A binder for this site on a bacterial thioredoxin-dependent peroxiredoxin faces a mixed chemical problem. Greasy phenylalanine and methionine side chains sit among lysines, arginines and glutamates, so covering the oily groups risks burying charges and backbone atoms that need polar partners.

Target sequence: MNTPTLLSPGEQSPSFDFRYANGLHGHTDELTGPYLVYFYPRDDTPGCTKEACAFRDKFSDFNEAGLTVIGVSCDDEISHDKFRQKFNLPFPLVADTDQTLVNAFGVWGMKKFMGKEYEGIHRISFLVGPDGVILKTYPKVKPDEHAEEVLRDAHAHF

Starting antibody Fv: VH: EVQLLESGGGLVQPGGSLRLSCAVSGITFSRYDFNWVRQAPGKGLEWIGIIYSSGGTNYATWAKGRFTISRDNSKNTVYLQMNSLRAEDTAVYYCARVSVDRERAEPSALWGQGTLVTVSS VL: DIQMTQSPSSVSASVGDRVTITCQSSPSDEEVFVSWYQQKPGKAPKLLIYEDDELASGVPSRFSGSGSGTDFTLTISSLQPEDFATYYCGGDSSSSSVATFGGGTKVEIK

Backbone model:
Amino acid sequence: MNTPTLLSPGEQSPSFDFRYANGLHGHTDELTGPYLVYFYPRDDTPGCTKEACAFRDKFSDFNEAGLTVIGVSCDDEISHDKFRQKFNLPFPLVADTDQTLVNAFGVWGMKKFMGKEYEGIHRISFLVGPDGVILKTYPKVKPDEHAEEVLRDAHAHF
Amino acid sequence: EVQLLESGGGLVQPGGSLRLSCAVSGITFSRYDFNWVRQAPGKGLEWIGIIYSSGGTNYATWAKGRFTISRDNSKNTVYLQMNSLRAEDTAVYYCARVSVDRERAEPSALWGQGTLVTVSS
Amino acid sequence: DIQMTQSPSSVSASVGDRVTITCQSSPSDEEVFVSWYQQKPGKAPKLLIYEDDELASGVPSRFSGSGSGTDFTLTISSLQPEDFATYYCGGDSSSSSVATFGGGTKVEIK
């Protein structure tokens, strides 16, 4: 059984490319402020939708705090485009189809069902400071509380 | 179409033994994992154990030592051997195929109809 | 083995009601993956929710799961006639390959 190791506060966040909702290219090394990387299992499921919509609803507050929100799942770009359009999500969704990011952050791991083991994305988030260093890891995210939680933490740090 | 059919239930005296069968059709049997789950009349579900495609097993603590799950890939059949039976073992016994859809990473269980075991003098 | 303590044992409700069923896992230091099942008389259980809050394919959106740590909830937002059934939670320990069911909750017409 191969359980990946989560990145911890004080470690450097892996760098990656993303695309803003308006289509422009972005890269985490080019961000001048802090950012949140939130991993979610799957587009357009109730829990993932609830989480994404909560971030959307507070998007102006995050912008005022200078915090960039970035969602990551292993869904492809077509699925992300549909999900973003359906719920009017104003932040990037990264298509980690080769599982590079989920493994680098340590969020891909074992899950269980009726005694059977299988692998998938664990719902985990990382608050990253302007210097690219992880400030806080959220190892057990509650979808309908997480956006407010992150906003409070951003205000306390920045 | 995948089907699971349990058989071998019936009346047995306390202290006795019984072997249940779960015949599986419509799939490549050897690649799948299977559960046994029981339900006493009017009561809740109780997980017994799992047998993996490798032949490995895991059991609920209460079942260890009395219940043994095995499989015969040549007959597409899973077995539950029950020994030292007691009145509280009276239940409907279900087998279930447990699988995960790789593309969706979604687990699922496909259940048989169940077979009734009655332990009574 | 982990234990899944489910409550209430029964609920009397009307069509259109919001129904909430809870499960608590123990011991509290054991992380679990929670699933929810619906069972009608004479039938095998049907999976509703897996991985605490993920809706299984083909299950109506009025069903939802929530919770973390040791406290988990199944909610039916607006009860329908076909939802009168018995509901079970199931837990899989993160540290072992043993699964456990809760005691069940019977949802009855009022």

Nothing here is measured: the structures and all effects on binding are computed predictions. Numbering runs sequentially along each chain, rather than by an antibody scheme. Antibody residues are marked heavy-chain or light-chain, and contact partners without such a mark belong to the target. The running best begins as the starting design, and each variant is built on it and compared with it.

## Variant 1

Verdict on heavy-chain valine 100 to tryptophan, heavy-chain proline 107 to tryptophan and light-chain aspartate 52 to tryptophan?

Prediction: Detrimental. Heavy-chain Trp100 leaves the valine's partners, Lys116 and Tyr118, for Arg42. Heavy-chain Trp107 keeps Phe113 and Tyr118 and adds Lys116, while light-chain Trp52 merely rests against Lys140, where aspartate forms a salt bridge. The added bulk may not repay the lost charge pairing, and the edits are dropped.

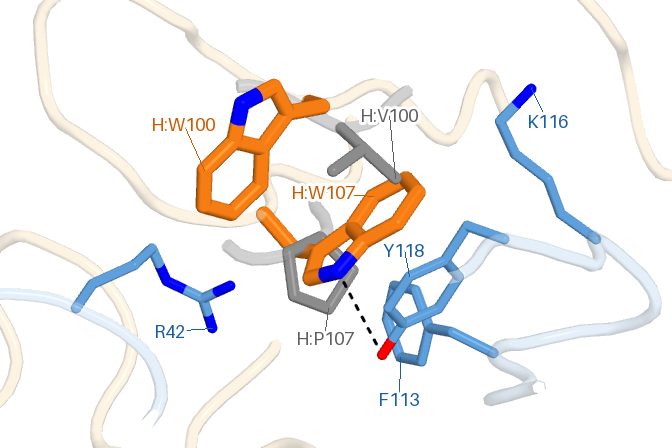
Heavy-chain valine 100 and proline 107 to tryptophan near Arg42, Phe113, Lys116 and Tyr118, with the old binder overlaid on the new pose (old side chains gray, new orange, target blue). Dashes in these pictures mark polar contacts in a single prediction; some don't hold up in repeat predictions, and the text doesn't count them.

## Variant 2

If heavy-chain asparagine 35 to arginine, light-chain valine 32 to phenylalanine and light-chain glutamate 54 to glycine were adopted, would they be worth keeping?

Prediction: No, binding declines sharply, and no reliable pose emerges. In the running best, heavy-chain Asn35 hydrogen-bonds to the Met114 backbone, light-chain Glu54 engages Thr45 and Arg123, and light-chain Val32 has no lasting contact. Arginine may crowd Met114, and glycine has no side chain to offer, but the effects cannot be separated.

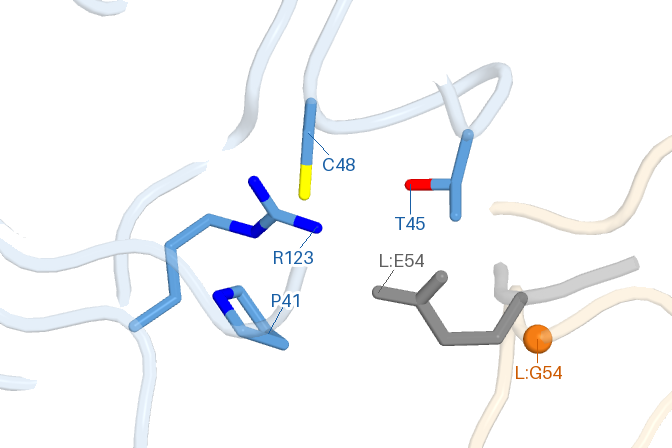
Light-chain glutamate 54 to glycine, overlaid on the earlier pose near Pro41, Thr45, Cys48 and Arg123.

## Variant 3

What's the verdict on heavy-chain glycine 56 to aspartate and heavy-chain serine 99 to threonine?

Prediction: Neutral, with binding essentially unchanged. Heavy-chain position 56 stays clear of steady contact, and heavy-chain position 99 only grazes Lys116 with either side chain. Both seem too peripheral to matter, and the running best stands.

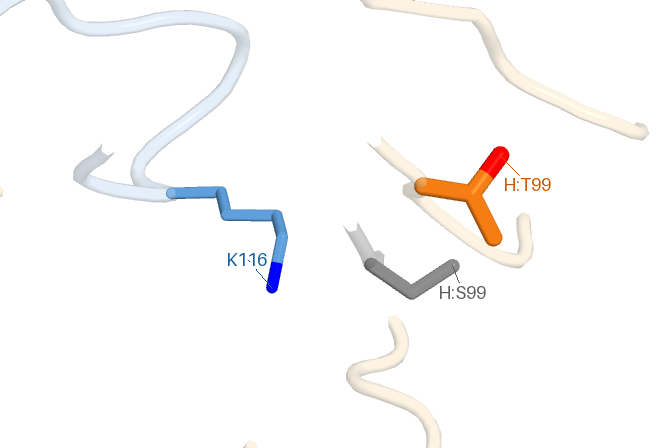
Heavy-chain serine 99 to threonine beside Lys116.

## Variant 4

Suppose light-chain glutamate 51 to histidine and light-chain leucine 55 to methionine were present. Would this antibody become a poorer binder?

Prediction: No, about as good as before. Light-chain His51 still touches Lys111 but gives up the glutamate's salt bridge there and its hydrogen bond to Tyr118. Light-chain Met55 covers Pro46 as leucine does. The contacts do not explain why the polar losses cost so little. Neither edit is kept.

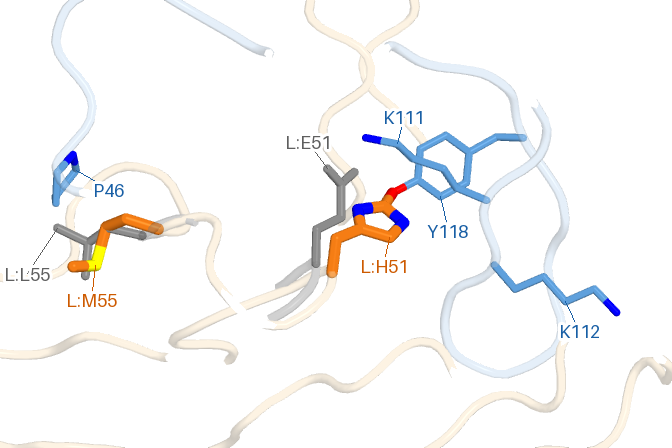
Light-chain glutamate 51 to histidine and leucine 55 to methionine, with Pro46, Lys111, Lys112 and Tyr118.

## Variant 5

Do heavy-chain valine 98 to phenylalanine and light-chain phenylalanine 33 to lysine confer improved recognition of the target?

Prediction: No, recognition worsens, so both are set aside. Heavy-chain Phe98 retains Phe113 and Met114 but loses Lys116. Light-chain Lys33 abandons the ring's contacts with Lys111, Lys112 and His122, touching Met1 instead and approaching Lys140. Lost packing and repulsion between the lysines are plausible causes.

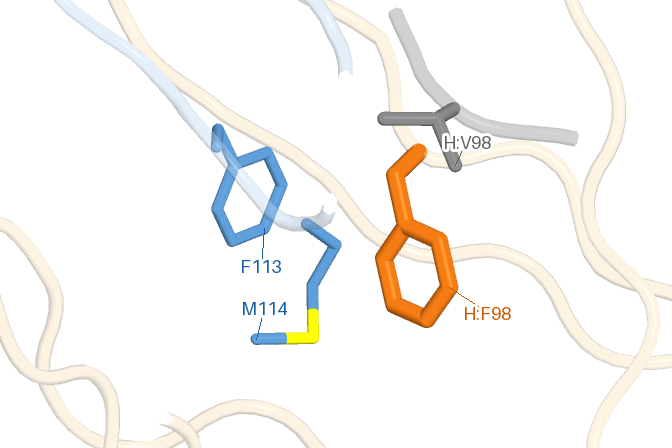
Heavy-chain valine 98 to phenylalanine beside Phe113 and Met114, with the old binder overlaid on the new pose.

## Variant 6

Verdict on heavy-chain proline 107 to phenylalanine and light-chain aspartate 53 to tyrosine?

Prediction: Beneficial, and this becomes the running best. Heavy-chain Phe107 meets Phe113 and Tyr118 as proline does, but offers those rings an aromatic face. Light-chain Tyr53 trades a salt bridge with Arg123 for packing against Pro143, and neighbouring light-chain Glu54 gains a hydrogen bond to the Gly47 backbone. Either new ring could account for the gain.

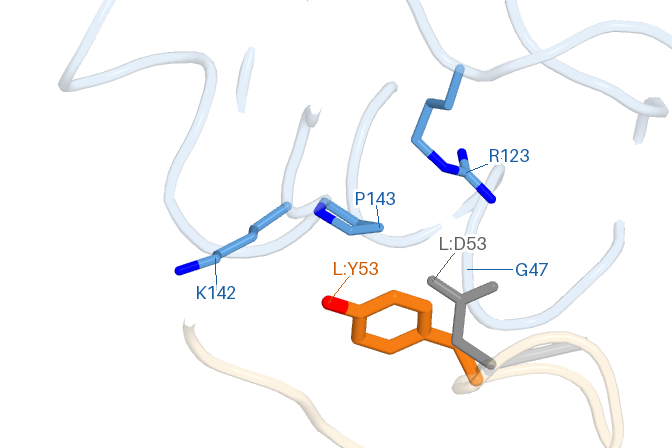
Light-chain aspartate 53 to tyrosine, with Gly47, Arg123, Lys142 and Pro143.

## Variant 7

If heavy-chain valine 98 to tryptophan and light-chain phenylalanine 33 to asparagine were adopted, would they be worth keeping?

Prediction: No, binding declines. Heavy-chain Trp98 contacts Phe113 and Met114 but no longer Lys116. Light-chain Asn33 hydrogen-bonds to Tyr118 and the Lys112 backbone, yet forfeits the ring's packing on Lys111, Lys112 and His122. As in variant 5, both positions change together, so either could be responsible.

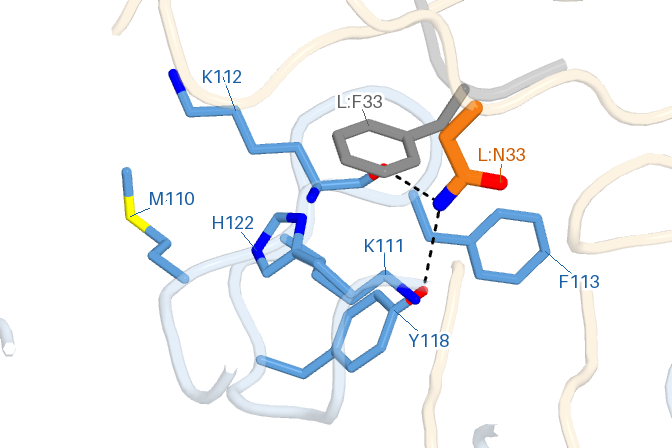
Light-chain phenylalanine 33 to asparagine, with Lys111, Lys112, Tyr118 and His122.

## Variant 8

What's the verdict on heavy-chain aspartate 33 to leucine, heavy-chain asparagine 35 to serine and light-chain aspartate 92 to alanine?

Prediction: Strongly unfavourable, with much weaker binding and no trustworthy pose. The running best stands. In it, heavy-chain Asp33 pairs with Lys116, heavy-chain Asn35 bonds to the Met114 backbone, and light-chain Asp92 bonds to the backbone of Met114 and Gly115. Leucine and alanine cannot make such side-chain bonds, and serine may be too short, probably leaving this loop poorly anchored.

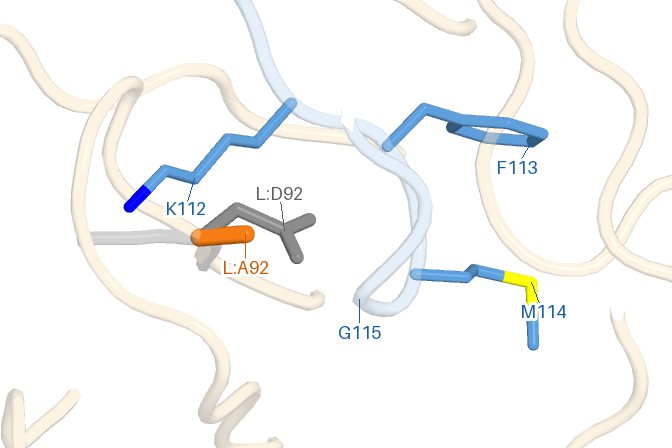
Light-chain aspartate 92 to alanine, overlaid on the earlier pose beside Lys112, Phe113, Met114 and Gly115.

## Variant 9

Suppose heavy-chain tyrosine 52 to arginine and light-chain serine 93 to lysine were present. Would this antibody become a poorer binder?

Prediction: No, about as good as before. Heavy-chain Arg52 preserves the hydrogen bond to the Gly115 backbone and adds a salt bridge with Glu117. Light-chain Lys93 loses the backbone hydrogen bond to Lys112 and only brushes it. Gain and loss may cancel, and the running best is unchanged.

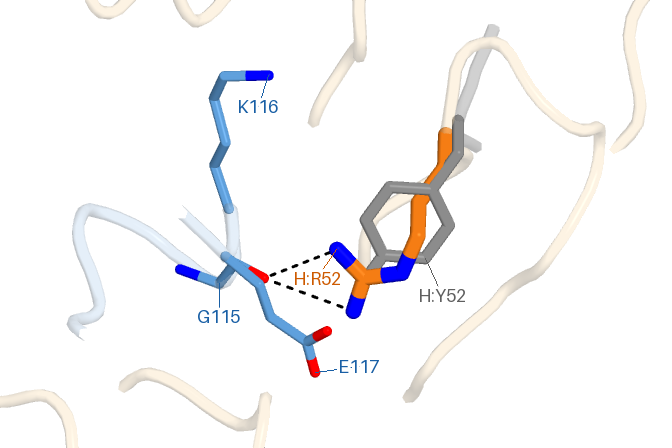
Heavy-chain tyrosine 52 to arginine, with Gly115, Lys116 and Glu117.

## Variant 10

Do heavy-chain asparagine 35 to leucine, heavy-chain valine 100 to glutamine and light-chain tyrosine 53 to leucine confer improved recognition?

Prediction: No, recognition worsens greatly, and all are discarded. Heavy-chain Leu35 touches Met114 but cannot bond to its backbone, although heavy-chain Trp47 now does. Heavy-chain Gln100 keeps Tyr118 while losing Phe113 and Lys116, and light-chain Leu53 still meets Pro143. Poorer cover of the loop around Phe113 and Met114 may be the cause.

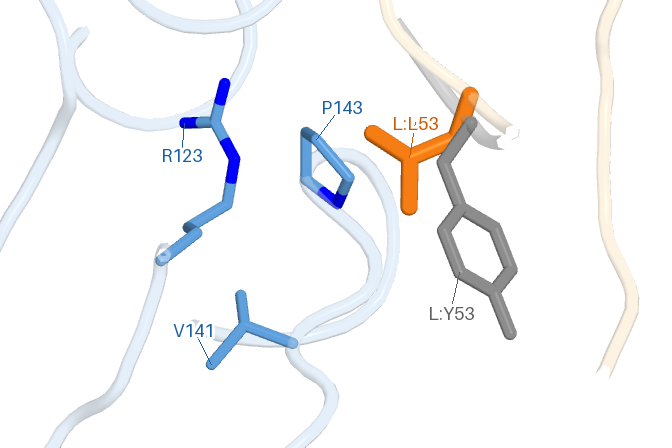
Light-chain tyrosine 53 to leucine near Arg123, Val141 and Pro143, with the old binder overlaid on the new pose.

## Variant 11

Verdict on light-chain aspartate 52 to glutamate and light-chain alanine 99 to serine?

Prediction: Beneficial, so both enter the running best. Light-chain position 52 now lacks steady contact with either acid, and light-chain Ser99 sits against Met114 as alanine does. Serine brings a hydroxyl near the target's loop, but the contacts show no clear reason for the gain.

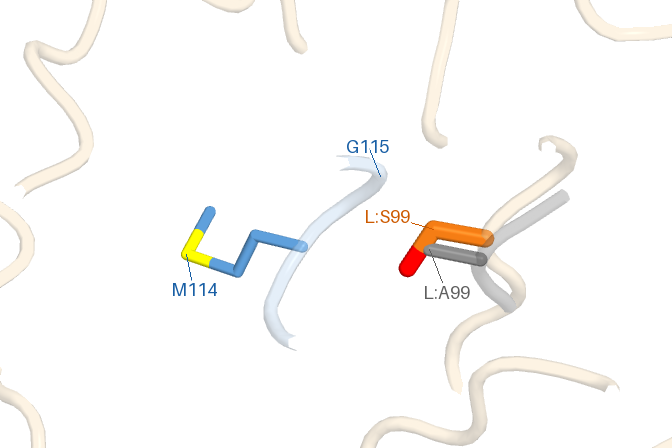
Light-chain alanine 99 to serine beside Met114 and Gly115.

## Variant 12

If heavy-chain tyrosine 52 to arginine, heavy-chain valine 98 to phenylalanine and light-chain serine 93 to threonine were adopted, would they be worth keeping?

Prediction: Yes, binding improves, giving a new running best. Heavy-chain Arg52 again pairs with Glu117, while light-chain Thr93, unlike lysine, preserves the backbone bond to Lys112. Light-chain Ser99 gains a hydrogen bond to the Gly115 backbone. Heavy-chain Phe98 covers Phe113 and Met114 but releases Lys116, which also loses its salt bridge to heavy-chain Asp33.

The same phenylalanine appears in variant 5, so that setback may owe more to removing light-chain Phe33, though other positions differ too.

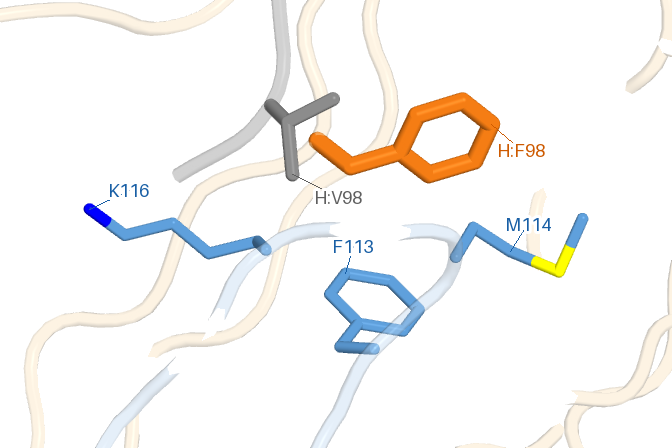
Heavy-chain valine 98 to phenylalanine, with Phe113, Met114 and Lys116.

## Variant 13

What's the verdict on heavy-chain isoleucine 50 to threonine and light-chain aspartate 92 to tryptophan?

Prediction: Strongly unfavourable, with much weaker binding and no dependable pose. Neither edit is kept. Heavy-chain Ile50 normally lies against Gly115, and threonine offers less nonpolar surface. Tryptophan cannot accept the backbone hydrogen bonds that light-chain Asp92 makes with Met114 and Gly115. Since the small alanine of variant 8 also accompanies a collapse, losing the carboxylate may matter more than size.

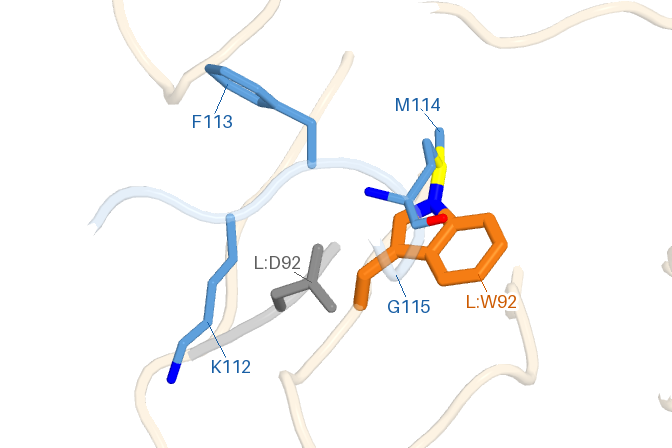
Light-chain aspartate 92 to tryptophan, with Lys112, Phe113, Met114 and Gly115.

## Variant 14

Suppose heavy-chain phenylalanine 98 to tyrosine and light-chain glycine 91 to serine were present. Would this antibody become a poorer binder?

Prediction: Yes, a poorer one, so the running best stands. Heavy-chain Tyr98 keeps Phe113 and Met114, light-chain position 91 still only skims Met114, and heavy-chain Asp33 even regains its salt bridge with Lys116. The contacts do not explain the decline, though extra hydroxyls may sit badly beside these greasy side chains.

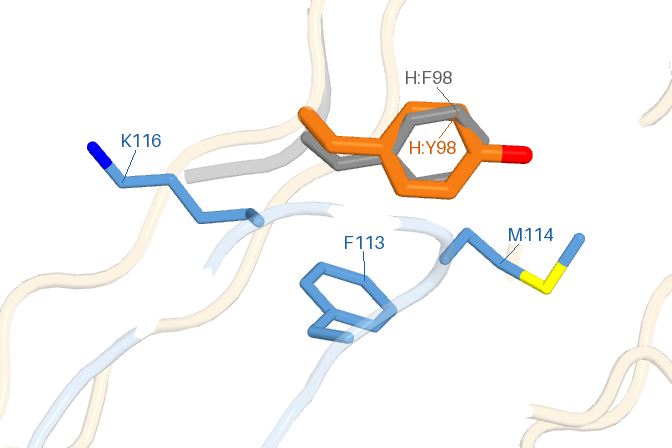
Heavy-chain phenylalanine 98 to tyrosine, with Phe113, Met114 and Lys116.

## Variant 15

Do heavy-chain arginine 52 to tyrosine, heavy-chain phenylalanine 107 to proline and light-chain serine 99 to alanine confer improved recognition?

Prediction: No, recognition worsens, and these returns to starting residues are dropped. Heavy-chain Tyr52 loses the Glu117 salt bridge, light-chain Ala99 loses the Gly115 hydrogen bond, and heavy-chain Pro107 meets Phe113 and Tyr118 with a smaller ring. Contacts with Lys116 return but apparently do not compensate. This supports the three replaced residues as a group.

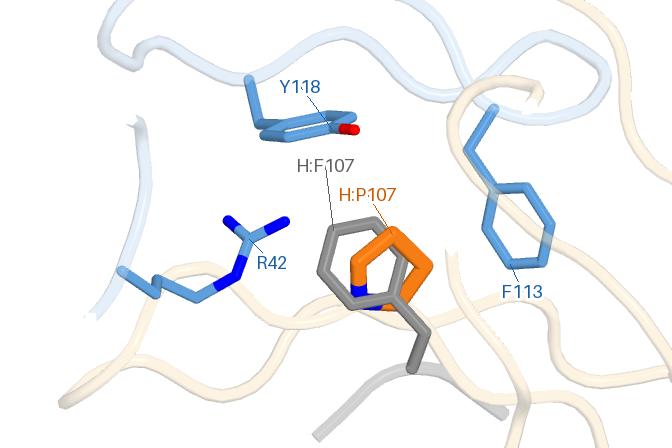
Heavy-chain phenylalanine 107 to proline, with Arg42, Phe113 and Tyr118.

## Variant 16

Verdict on light-chain glutamate 31 to histidine and light-chain tyrosine 50 to proline?

Prediction: Highly detrimental, and neither is kept. Light-chain His31 loses the glutamate's hydrogen bond to His122. Light-chain Pro50 packs against Phe113, where tyrosine only grazes it and Arg42, but light-chain Leu55 loses Pro46. Proline at this framework position may distort the adjoining loop.

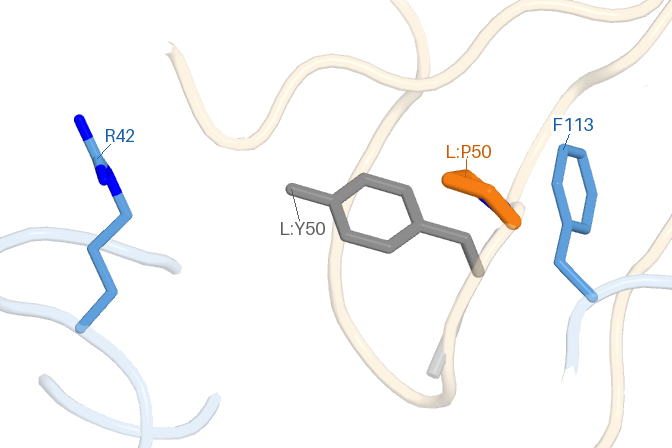
Light-chain tyrosine 50 to proline, with Arg42 and Phe113.

## What this target asks of a binder

The best design overall is variant 12, predicted to bind far better than the start. It carries the edits of variants 6, 11 and 12: heavy-chain Arg52, Phe98 and Phe107, and light-chain Glu52, Tyr53, Thr93 and Ser99.

Final sequence: VH: EVQLLESGGGLVQPGGSLRLSCAVSGITFSRYDFNWVRQAPGKGLEWIGIIRSSGGTNYATWAKGRFTISRDNSKNTVYLQMNSLRAEDTAVYYCARFSVDRERAEFSALWGQGTLVTVSS VL: DIQMTQSPSSVSASVGDRVTITCQSSPSDEEVFVSWYQQKPGKAPKLLIYEEYELASGVPSRFSGSGSGTDFTLTISSLQPEDFATYYCGGDTSSSSVSTFGGGTKVEIK

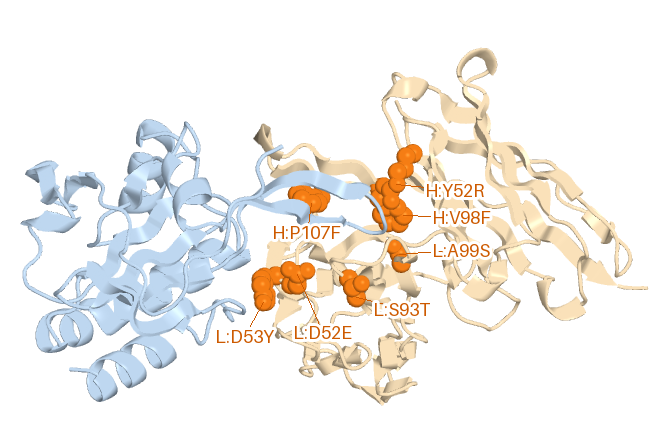
The whole final complex, with the target pale blue, the binder pale orange and side chains that differ from the start as orange spheres.

Because edits always come in groups, preferences at single positions remain inferences. The predictions favor nonpolar cover for Phe113, Met114 and Tyr118, supplied by heavy-chain Phe98, Val100 and Phe107. They also favor rings at light-chain position 33, against Lys111, Lys112 and His122, and at light-chain position 53, against Pro143.

Around that packing, the predictions favor well-placed polar groups. Light-chain Asp92 and Ser99 hold the backbone at Met114 and Gly115, light-chain Thr93 bonds through its own backbone to Lys112, and heavy-chain Arg52 pairs with Glu117. Light-chain Glu54 and Glu31 serve Arg123 and His122. Heavy-chain Asn35 is best retained, since every variant replacing it fares far worse, although it is not among the final design's steady contacts.

The predictions argue against replacing light-chain Asp92 or Phe33, putting proline at light-chain position 50, or loading the interface with tryptophans. They also caution against valuing every salt bridge equally, since the gains here come while charge pairs with Lys116 and Arg123 are given up.